The target is a beta-lactamase from Snodgrassella, possibly a single domain of it.

Target sequence, whose residues appear below without a chain label: MYSDGLGVKQDYEQAAKYFHLAAEQGNVTAQFNLGVYYRYGYGIKQNYKKALSYYQLAAEQGNIIAQYNLGVIYI

Starting antibody Fv, whose residues are labelled VH or VL and numbered sequentially along each chain: VH: EVQLVQSGAEVKKPGESLKISCKGSGYSLTNNWFGWVRQMPGKGLEWMGIISPYSSNTRYSPSFQGQVTISADKSISTAYLQWSSLKASDTAMYYCARGFAGQRFLFFWGQGTLVTVSS VL: DIVMTQSPDSLAVSLGERATINCKSSQSLYNPKTETNFLAWYQQKPGQPPKLLIYWDDTPRSGVPDRFSGSGSGTDFTLTISSLQAEDVAVYYCQQGIKKTVTFGQGTKVEIK

Co-folded model of the target and the binder:
């Protein structure tokens, strides 16, 4: 019996809330992950401007994956 | 959780020196800056300047350049605000704040240090 | 030098009614790198330090009630409290953070009518 997909959607929404809290406390991985969630609309409405802002925030604090993803977006 | 704890209230006379502190705790963010904000009694918020603790680079608001010294001791995650000679007009609440590298939003605030300078 | 001007200086609003605070900057706060405005709103309740409510113009900090919203366009920004509550009595400040600088508006005192 397959999950109806509601559990997966709720998991993304809960993860987004957690990443938001942690990002605002300075967790650089959470800042990057929130950028990913905004980029693809995981658990929150897709927003490329906010994705760029969280990626830039994480990148300025030395997150190399965020630095790479900013480079990919700008090319 | 990130916390900023400032040194206690001060009652001083004109001409005295003073150094107040702000100790940060929580997530270790080597690129985070400390900033200082003055609020005179009944007045608004005034930006004083910042220090980047790792580099010890400071930048002052023009109104405060040469009036105060901002410094840090990164080994204890502490920023300082210092006067060599207090004036009665230095009577105010002084807040420390922190934000993230590359931005100047004040995500974290200390409880404030009240400085009273009177004869 | 970026000047931040708030209006009004004080505002009295009945419980449950809308409160609107305007903030105007002397220069654009738009960051083309991220396509966002570098404007923040702070709330300061009596006897307390300020708290960040909204950053990047329209991004509420986690835990800020839904009745608070920000909007704006480059130089003109608005903080809206859609239904004023007793605990919203405070002074509100806008703040620019563009080009690694900081300037606060003069503040807007919000009171219950």
């Amino acid at each position: 019996m397959y999950s109806d997909g509601l559990g997966v959607k709720q998991d993304y929404e809960q993860a987004a809330k957690y990443f938001h809290l942690a990002a605002e406390q300075g967790n650089v991985t959470a800042q990057f992950n929130l950028g990913v969630y905004y980029r693809y609309g995981y658990g929150i409405k897709q927003n490329y401007k906010k994705a760029l802002s969280y990626y830039q925030l994480a990148a300025e604090q030395g997150n190399i994956i965020a630095q790479y993803n900013l480079g990919v977006i700008y090319i | 959780e990130v916390q900023l704890v400032q040194s206690g209230a001060e009652v001083k006379k004109p001409g005295e020196s003073l150094k107040i502190s702000c100790k940060g705790s929580g997530y270790s963010l080597t690129n985070n800056w400390f900033g200082w904000v003055r609020q005179m009694p009944g007045k608004g918020l005034e930006w004083m300047g910042i220090i980047s603790p790792y580099s010890s680079n400071t930048r002052y608001s023009p109104s405060f350049q040469g009036q105060v010294t901002i410094s840090a001791d990164k080994s204890i995650s502490t920023a300082y605000l210092q006067w060599s000679s207090l004036k009665a007009s230095d009577t105010a609440m002084y807040y420390c704040a922190r934000g993230f590298a590359g931005q100047r939003f004040l995500f974290f605030w200390g409880q404030g240090t009240l400085v009273t300078v009177s004869s | 030098d970026i000047v931040m001007t708030q209006s009004p200086d004080s505002l009295a609003v009945s419980l449950g009614e809308r409160a609107t605070i305007n903030c105007k900057s002397s220069q654009s706060l738009y960051n083309p790198k991220t396509e966002t405005n570098f404007l923040a709103w702070y709330q300061q309740k009596p006897g307390q330090p300020p708290k960040l409510l909204i950053y990047w113009d329209d991004t509420p900090r986690s835990g800020v009630p839904d009745r608070f919203s920000g909007s704006g366009s480059g130089t003109d920004f608005t903080l809206t409290i859609s239904s004023l509550q007793a605990e919203d009595v405070a002074v509100y400040y806008c703040q620019q953070g563009i080009k690694k600088t900081v300037t606060f508006g003069q503040g807007t005192k919000v009171e219950i009518k």

All structures and binding effects described here are predicted by computation, not measured.

## Variant 1

This variant has isoleucine in place of VH Ala101, proline in place of VH Phe107 and histidine in place of VH Phe108. The alanine grazes Leu57, Glu60 and Gln61, while the phenylalanines rest against Glu24 and Gln25, respectively.

It is far inferior to the starting design by the score, with no reliable binding pose. Losing both phenyl rings may remove support from CDR-H3, and proline could also distort its backbone.

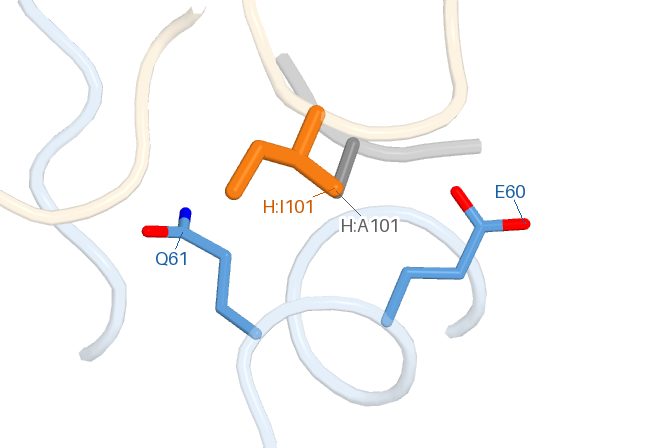
Isoleucine in place of VH Ala101 near Glu60 and Gln61, with old side chains gray, new ones orange and target residues blue. Dashes in these pictures mark polar contacts in a single prediction; some don't hold up in repeat predictions, and the text doesn't count them.

## Variant 2

Asparagine goes in place of VH Leu29, tryptophan in place of VH Phe100 and leucine in place of VL Tyr55. Leu29 is peripheral on VH, whereas VH Phe100 lies against Glu24, Gly26, Leu57 and Gln61. The tyrosine, a framework residue, hydrogen-bonds to Glu24 and Tyr54.

Binding is predicted to be much weaker, and no convincing complex emerges. Leucine cannot supply the tyrosine's hydrogen bonds, and tryptophan may be too large.

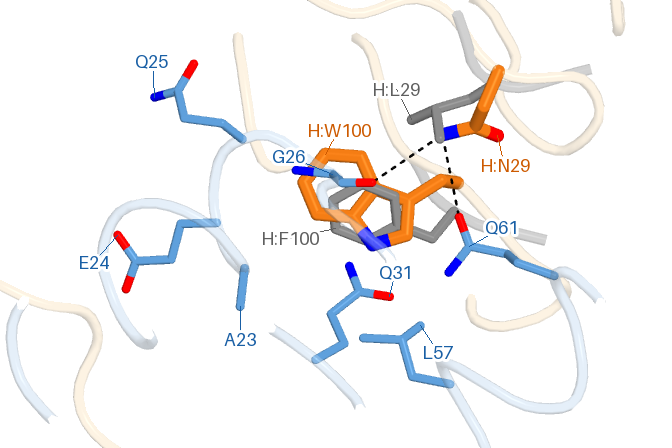
Tryptophan in place of VH Phe100 and asparagine in place of VH Leu29, with Glu24, Gly26, Leu57 and Gln61.

## Variant 3

Here glutamine is in place of VH Tyr27, arginine in place of VH Leu29 and glutamate in place of VL Asp58. The tyrosine leans on Asn27, the leucine skims Gly26, Val28 and Gln61, and the aspartate just reaches Lys50.

The set is predicted to be harmless, but is not kept. The longer glutamate forms a salt bridge with Lys50, while the glutamine only brushes Gln25 and the arginine finds no lasting partner. Gain and loss may cancel.

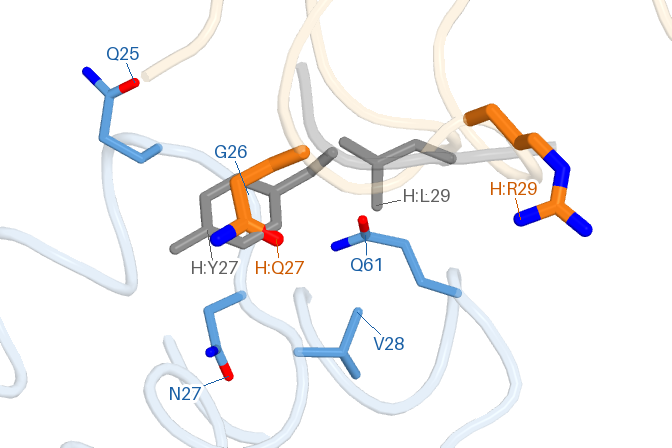
Glutamine in place of VH Tyr27 and arginine in place of VH Leu29, near Gln25, Gly26 and Asn27.

## Variant 4

The replacements are aspartate in place of VH Asn32, tyrosine in place of VH Phe108 and valine in place of VL Thr34. The asparagine grazes Gln61, the phenylalanine meets Gln25, and the threonine nestles against Leu52, Ser53 and Gln56 on a target helix.

They are predicted to destabilize the complex severely, leaving its geometry uncertain. Each looks conservative, yet a new charge or an added or missing hydroxyl can matter in close quarters.

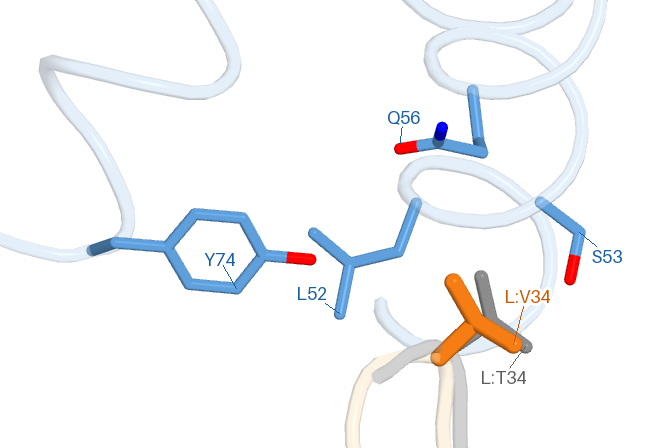
Valine in place of VL Thr34, overlaid on the earlier pose beside Leu52, Ser53 and Gln56.

## Variant 5

This variant carries arginine in place of VH Asn31, valine in place of VH Ala101 and isoleucine in place of VH Gly102. All three original residues lightly touch Glu60.

A weaker binder is expected. The isoleucine settles against Glu60 and Tyr74, while the arginine and valine make only glancing contact. VL Ser62 gains a hydrogen bond to Glu24, but VL loses contacts with Tyr74, Lys49 and, through its Arg61, Glu24. Added bulk in CDR-H3 may disturb the neighboring chain's fit.

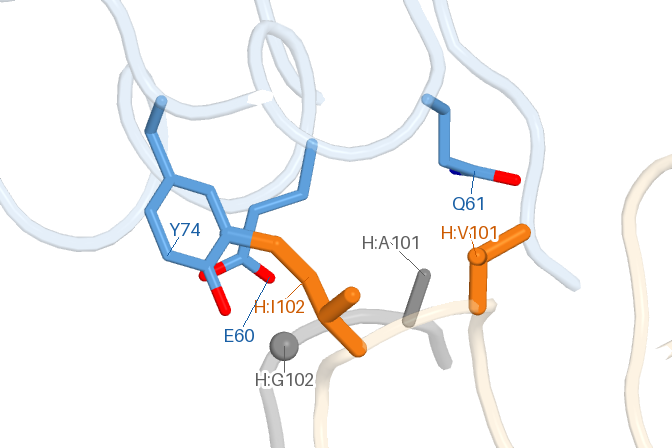
Valine in place of VH Ala101 and isoleucine in place of VH Gly102, with Glu60, Gln61 and Tyr74.

## Variant 6

Threonine goes in place of VH Ala101, tyrosine in place of VL Asn31 and glycine in place of VL Glu35. The alanine sits near Glu60, the asparagine has no steady partner, and the glutamate lies against Lys49.

The variant is predicted to bind more tightly and becomes the current lead, carrying all three replacements forward. The new residues only brush Glu60, Gln56 and Lys49, respectively, but VL Asp58 gains a salt bridge with Lys50. The benefit may be indirect, and no single replacement can take the credit.

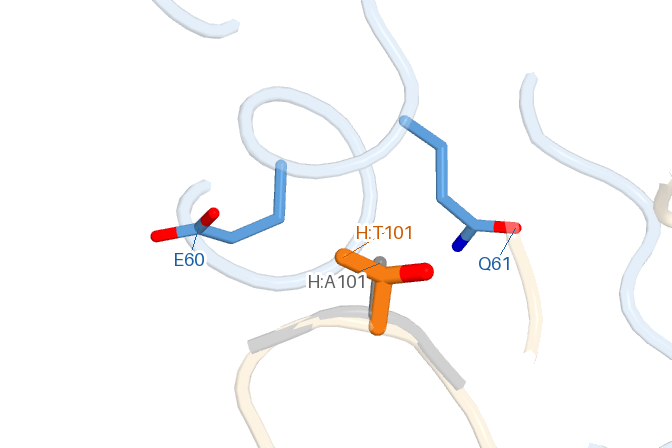
Threonine in place of VH Ala101, near Glu60 and Gln61.

## Variant 7

Next come alanine in place of VH Leu29, aspartate in place of VH Asn32 and valine in place of VH Phe107. The first two originals skim Gly26 and Gln61, and the phenylalanine presses on Glu24.

This is predicted to be very harmful. Valine scarcely reaches Glu24, and the aspartate has no stable contact. The Lys50 salt bridge disappears, as does a hydrogen bond from VL Tyr55 to His20. Removing the ring may loosen the surrounding interface.

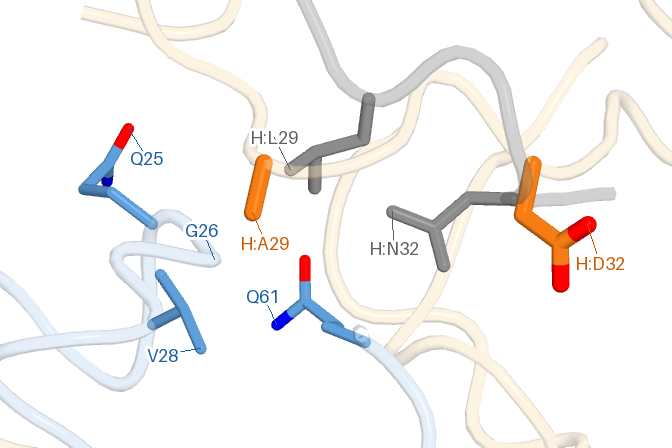
Alanine in place of VH Leu29 and aspartate in place of VH Asn32, near Gly26 and Gln61.

## Variant 8

This variant has isoleucine in place of VH Tyr27, phenylalanine in place of VL Tyr55 and isoleucine in place of VL Asp58. The VH tyrosine covers Gln25 through Asn27, the VL tyrosine hydrogen-bonds to His20, Glu24 and Tyr54, and the aspartate pairs with Lys50.

It is far inferior to the current lead by the score and cannot be placed with confidence. Losing the VL hydroxyl and carboxylate plausibly strips away polar anchors.

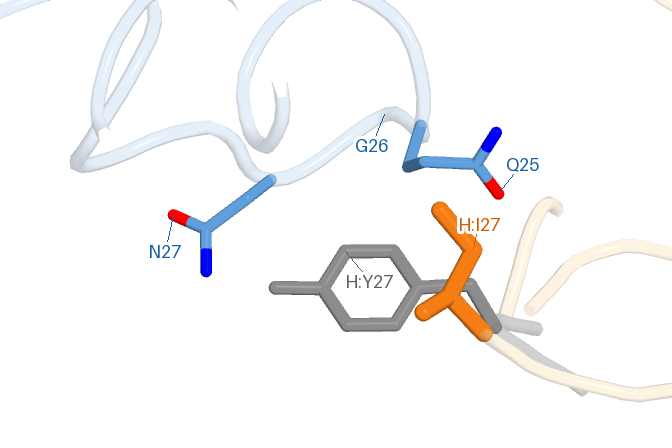
Isoleucine in place of VH Tyr27, overlaid on the earlier pose beside Gln25, Gly26 and Asn27.

## Variant 9

Leucine goes in place of VH Phe100, alanine in place of VL Thr36 and leucine in place of VL Pro60. The phenylalanine spans Glu24, Gln25, Gly26 and Leu57, the threonine meets Lys49, and the proline grazes His20 and Glu24.

Together they are predicted to stabilize the complex, and all three pass into the new current lead. VH Leu100 keeps the Glu24 contact, and VL Ala36 brushes Ser53. VL Leu60 makes a backbone hydrogen bond to His20, perhaps because it has the amide hydrogen that proline lacks. VH Thr101 now hydrogen-bonds to Glu60. These gains may outweigh the reduced packing and a lost bond from VL Lys33 to Tyr74.

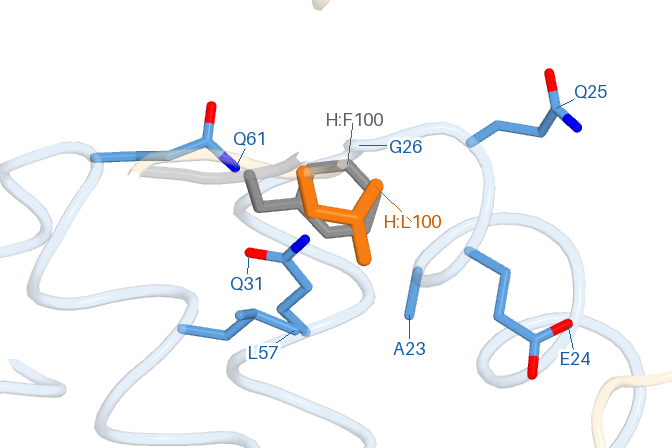
Leucine in place of VH Phe100, with Glu24, Gln25, Gly26 and Leu57.

## Variant 10

The replacements are tyrosine in place of VH Phe107, alanine in place of VL Asp57 and leucine in place of VL Ile98. Only the phenylalanine has a steady target contact, with Glu24.

Weaker binding is predicted. Tyrosine still rests on Glu24 and the other two remain unengaged, but the VH Thr101 bond to Glu60 and the VL Ser62 contact with His20 vanish. The local contacts do not explain these losses.

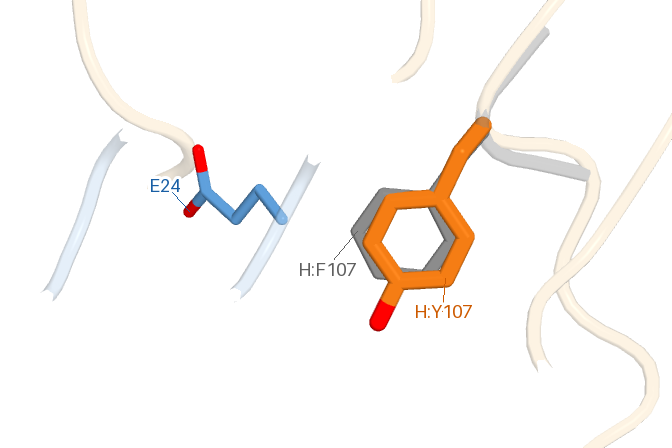
Tyrosine in place of VH Phe107, beside Glu24.

## Variant 11

Here histidine is in place of VH Phe108, leucine in place of VL Tyr55 and histidine in place of VL Arg61. The phenylalanine contacts Gln25, and both VL residues lie against Glu24, with the tyrosine also bonding to it, His20 and Tyr54.

The result is expected to be a much weaker binder, without a dependable pose. Removing two partners of Glu24 at once probably undermines the center of the interface.

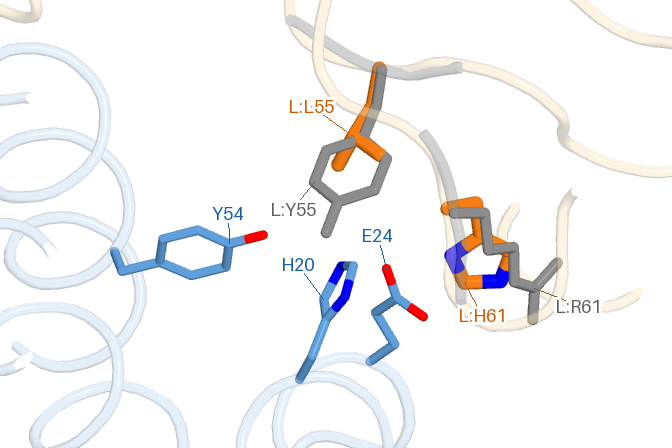
Leucine in place of VL Tyr55 and histidine in place of VL Arg61, overlaid on the earlier pose with His20, Glu24 and Tyr54.

## Variant 12

Lysine goes in place of VH Phe107, leucine in place of VL Trp56 and isoleucine in place of VL Ser62. The phenylalanine meets Glu24, and the tryptophan covers Ser53, Tyr54 and Leu57. The serine tucks against His20 and Leu21, its backbone bonding to Glu24.

The set is predicted to be very harmful, and no credible pose results. Two broad rings are lost, and isoleucine may crowd the serine's niche.

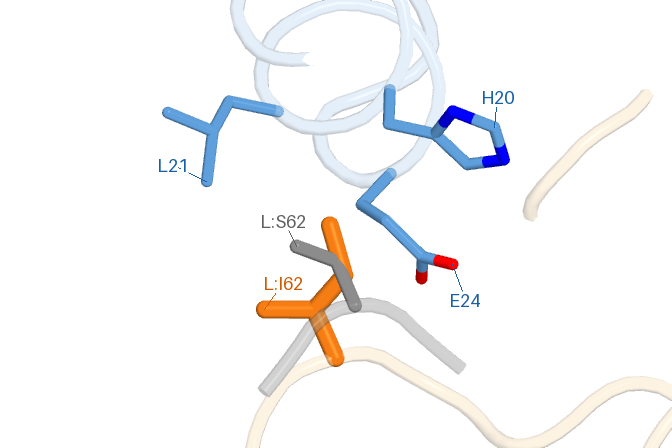
Isoleucine in place of VL Ser62, with His20, Leu21 and Glu24.

## Variant 13

This variant has asparagine in place of VH Phe108, tryptophan in place of VL Thr34 and lysine in place of VL Ser62. The originals sit against Gln25, the helix around Ser53, and His20 and Leu21, respectively.

Binding is predicted to be far weaker, with the arrangement unresolved. Both VL replacements put large side chains where small ones fit, so crowding may compound the loss of the ring.

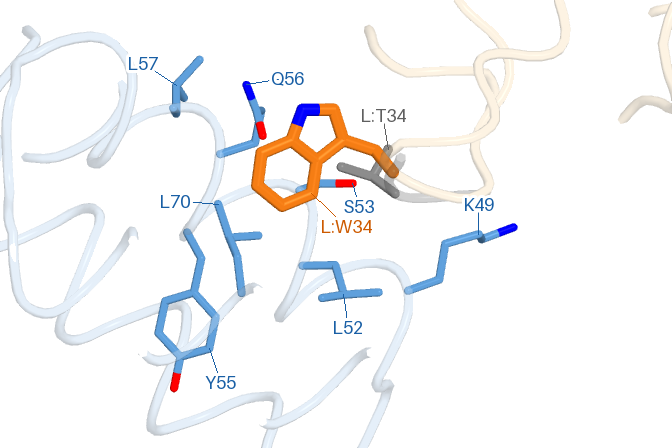
Tryptophan in place of VL Thr34, overlaid on the earlier pose near Leu52, Ser53 and Gln56.

## Variant 14

Glutamate goes in place of VH Thr101, isoleucine in place of VL Leu60 and glycine in place of VL Ser62. The threonine bonds to Glu60, while the leucine and serine backbones bond to His20 and Glu24.

The variant is level with the current lead by the score and is not adopted. Glutamate lies against Glu60 and Gln61, isoleucine loses the His20 bond, and glycine preserves the backbone bond to Glu24. Renewed contacts from VH Tyr27 and VL Lys33 may offset the losses.

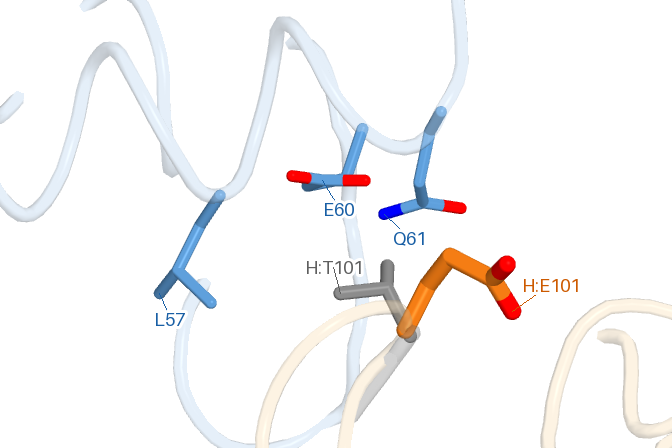
Glutamate in place of VH Thr101, with Leu57, Glu60 and Gln61.

## Variant 15

The replacements are histidine in place of VH Leu29, methionine in place of VH Thr101 and tyrosine in place of VL Asp58. The leucine is unengaged, the threonine bonds to Glu60, and the aspartate now only grazes Lys50.

They are predicted to destabilize the complex greatly. Histidine brushes Gln61, methionine rests on Glu60 and Gln61, and tyrosine lies on Lys50 and bonds to Asn47. Losing the threonine's bond may contribute, but variant 14 tolerates that, so the contacts leave the size of the drop unexplained.

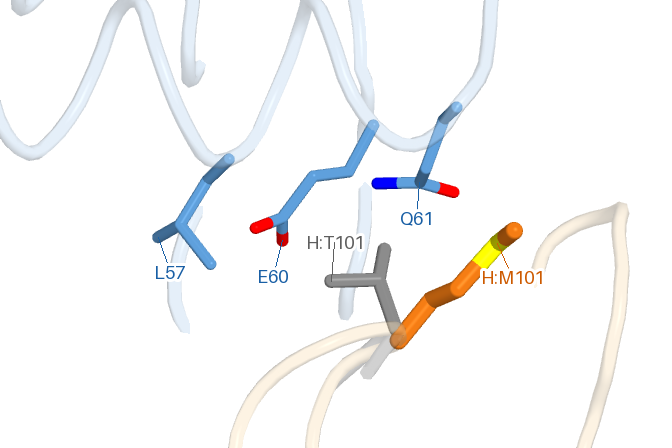
Methionine in place of VH Thr101, with Leu57, Glu60 and Gln61.

## Variant 16

Here methionine is in place of VH Gly102, with asparagine in place of both VL Thr34 and VL Leu60. The glycine skims Glu60, the threonine meets Leu52, Ser53 and Gln56, and the leucine backbone bonds to His20.

This is inferior by the score. Methionine adds little contact, and the His20 bond survives. VL Asn34 bonds to Ser53 but gives up Gln56, and VH Gln103 leaves Leu57. The lost packing may cost more than the new bond returns.

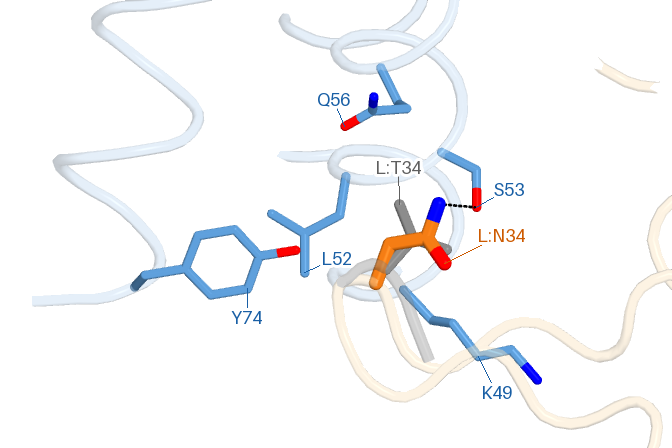
Asparagine in place of VL Thr34, with Leu52, Ser53 and Gln56.

## Variant 17

Alanine goes in place of VH Leu100, tyrosine in place of VL Thr34 and leucine in place of VL Thr59. The VH leucine rests on Glu24, VL Thr34 lies along the Ser53 helix, and VL Thr59 grazes His20, Lys50 and Tyr54.

A much weaker binder is expected, and the pose shifts. The tyrosine bonds to Ser53 and Glu60, and the new leucine meets Lys50 and Tyr54. However, alanine no longer reaches Glu24, VL Tyr55 loses its bond to Glu24, and VH Thr101 leaves Glu60. The new contacts seem to come at the expense of the established anchors.

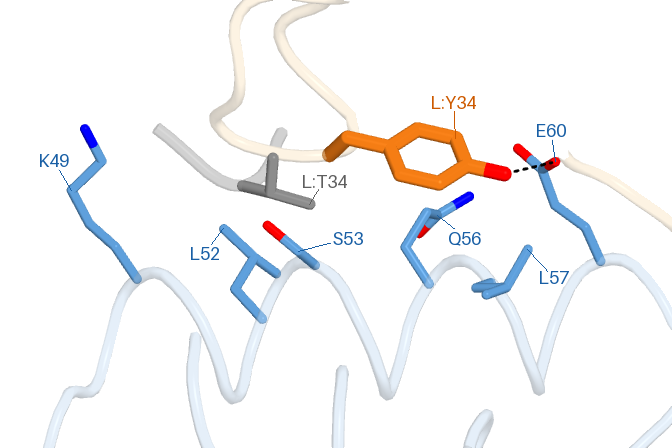
Tyrosine in place of VL Thr34, with Ser53, Gln56, Leu57 and Glu60.

## The final design and what the target favors

The best design overall is variant 9, which includes the replacements of variant 6. It differs from the start by VH Leu100 and Thr101 and by VL Tyr31, Gly35, Ala36 and Leu60. It is predicted to bind more tightly than the start, with moderate confidence in its interface.

Final sequence: VH: EVQLVQSGAEVKKPGESLKISCKGSGYSLTNNWFGWVRQMPGKGLEWMGIISPYSSNTRYSPSFQGQVTISADKSISTAYLQWSSLKASDTAMYYCARGLTGQRFLFFWGQGTLVTVSS VL: DIVMTQSPDSLAVSLGERATINCKSSQSLYYPKTGANFLAWYQQKPGQPPKLLIYWDDTLRSGVPDRFSGSGSGTDFTLTISSLQAEDVAVYYCQQGIKKTVTFGQGTKVEIK

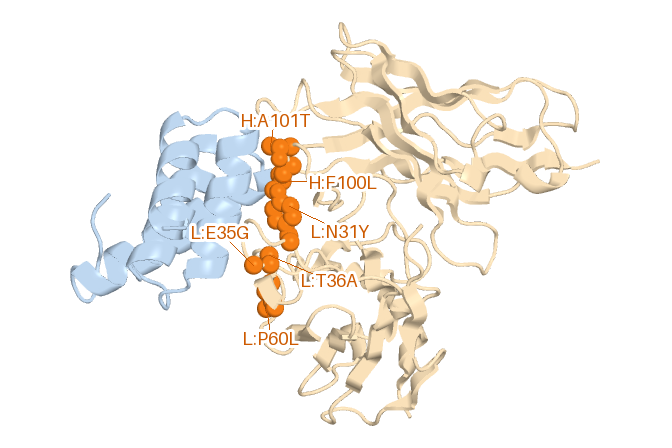
The final complex, with the target pale blue, the binder pale orange and side chains that differ from the start as orange spheres.

Because replacements always come in threes, preferences at single positions are inferences. The predictions favor surrounding Glu24 with VH Leu100, VH Phe107, VL Arg61 and VL Tyr55, whose hydrogen bonds also reach His20 and Tyr54. They favor phenylalanine at VH 108 against Gln25, and the broad ring of VL Trp56 over Ser53, Tyr54 and Leu57. Every variant altering one of these four aromatic residues fares worse.

Elsewhere they favor modest size: leucine at VH 100, threonine at VL 34, glycine at VH 102, and serine or glycine at VL 62. Threonine at VH 101 can bond to Glu60, although glutamate appears tolerable there. VL 60 suits a residue whose backbone can bond to His20, and VL 58 an acidic one near Lys50. The predictions disfavor bulk at the small positions, and new peripheral contacts that come at the cost of those around Glu24.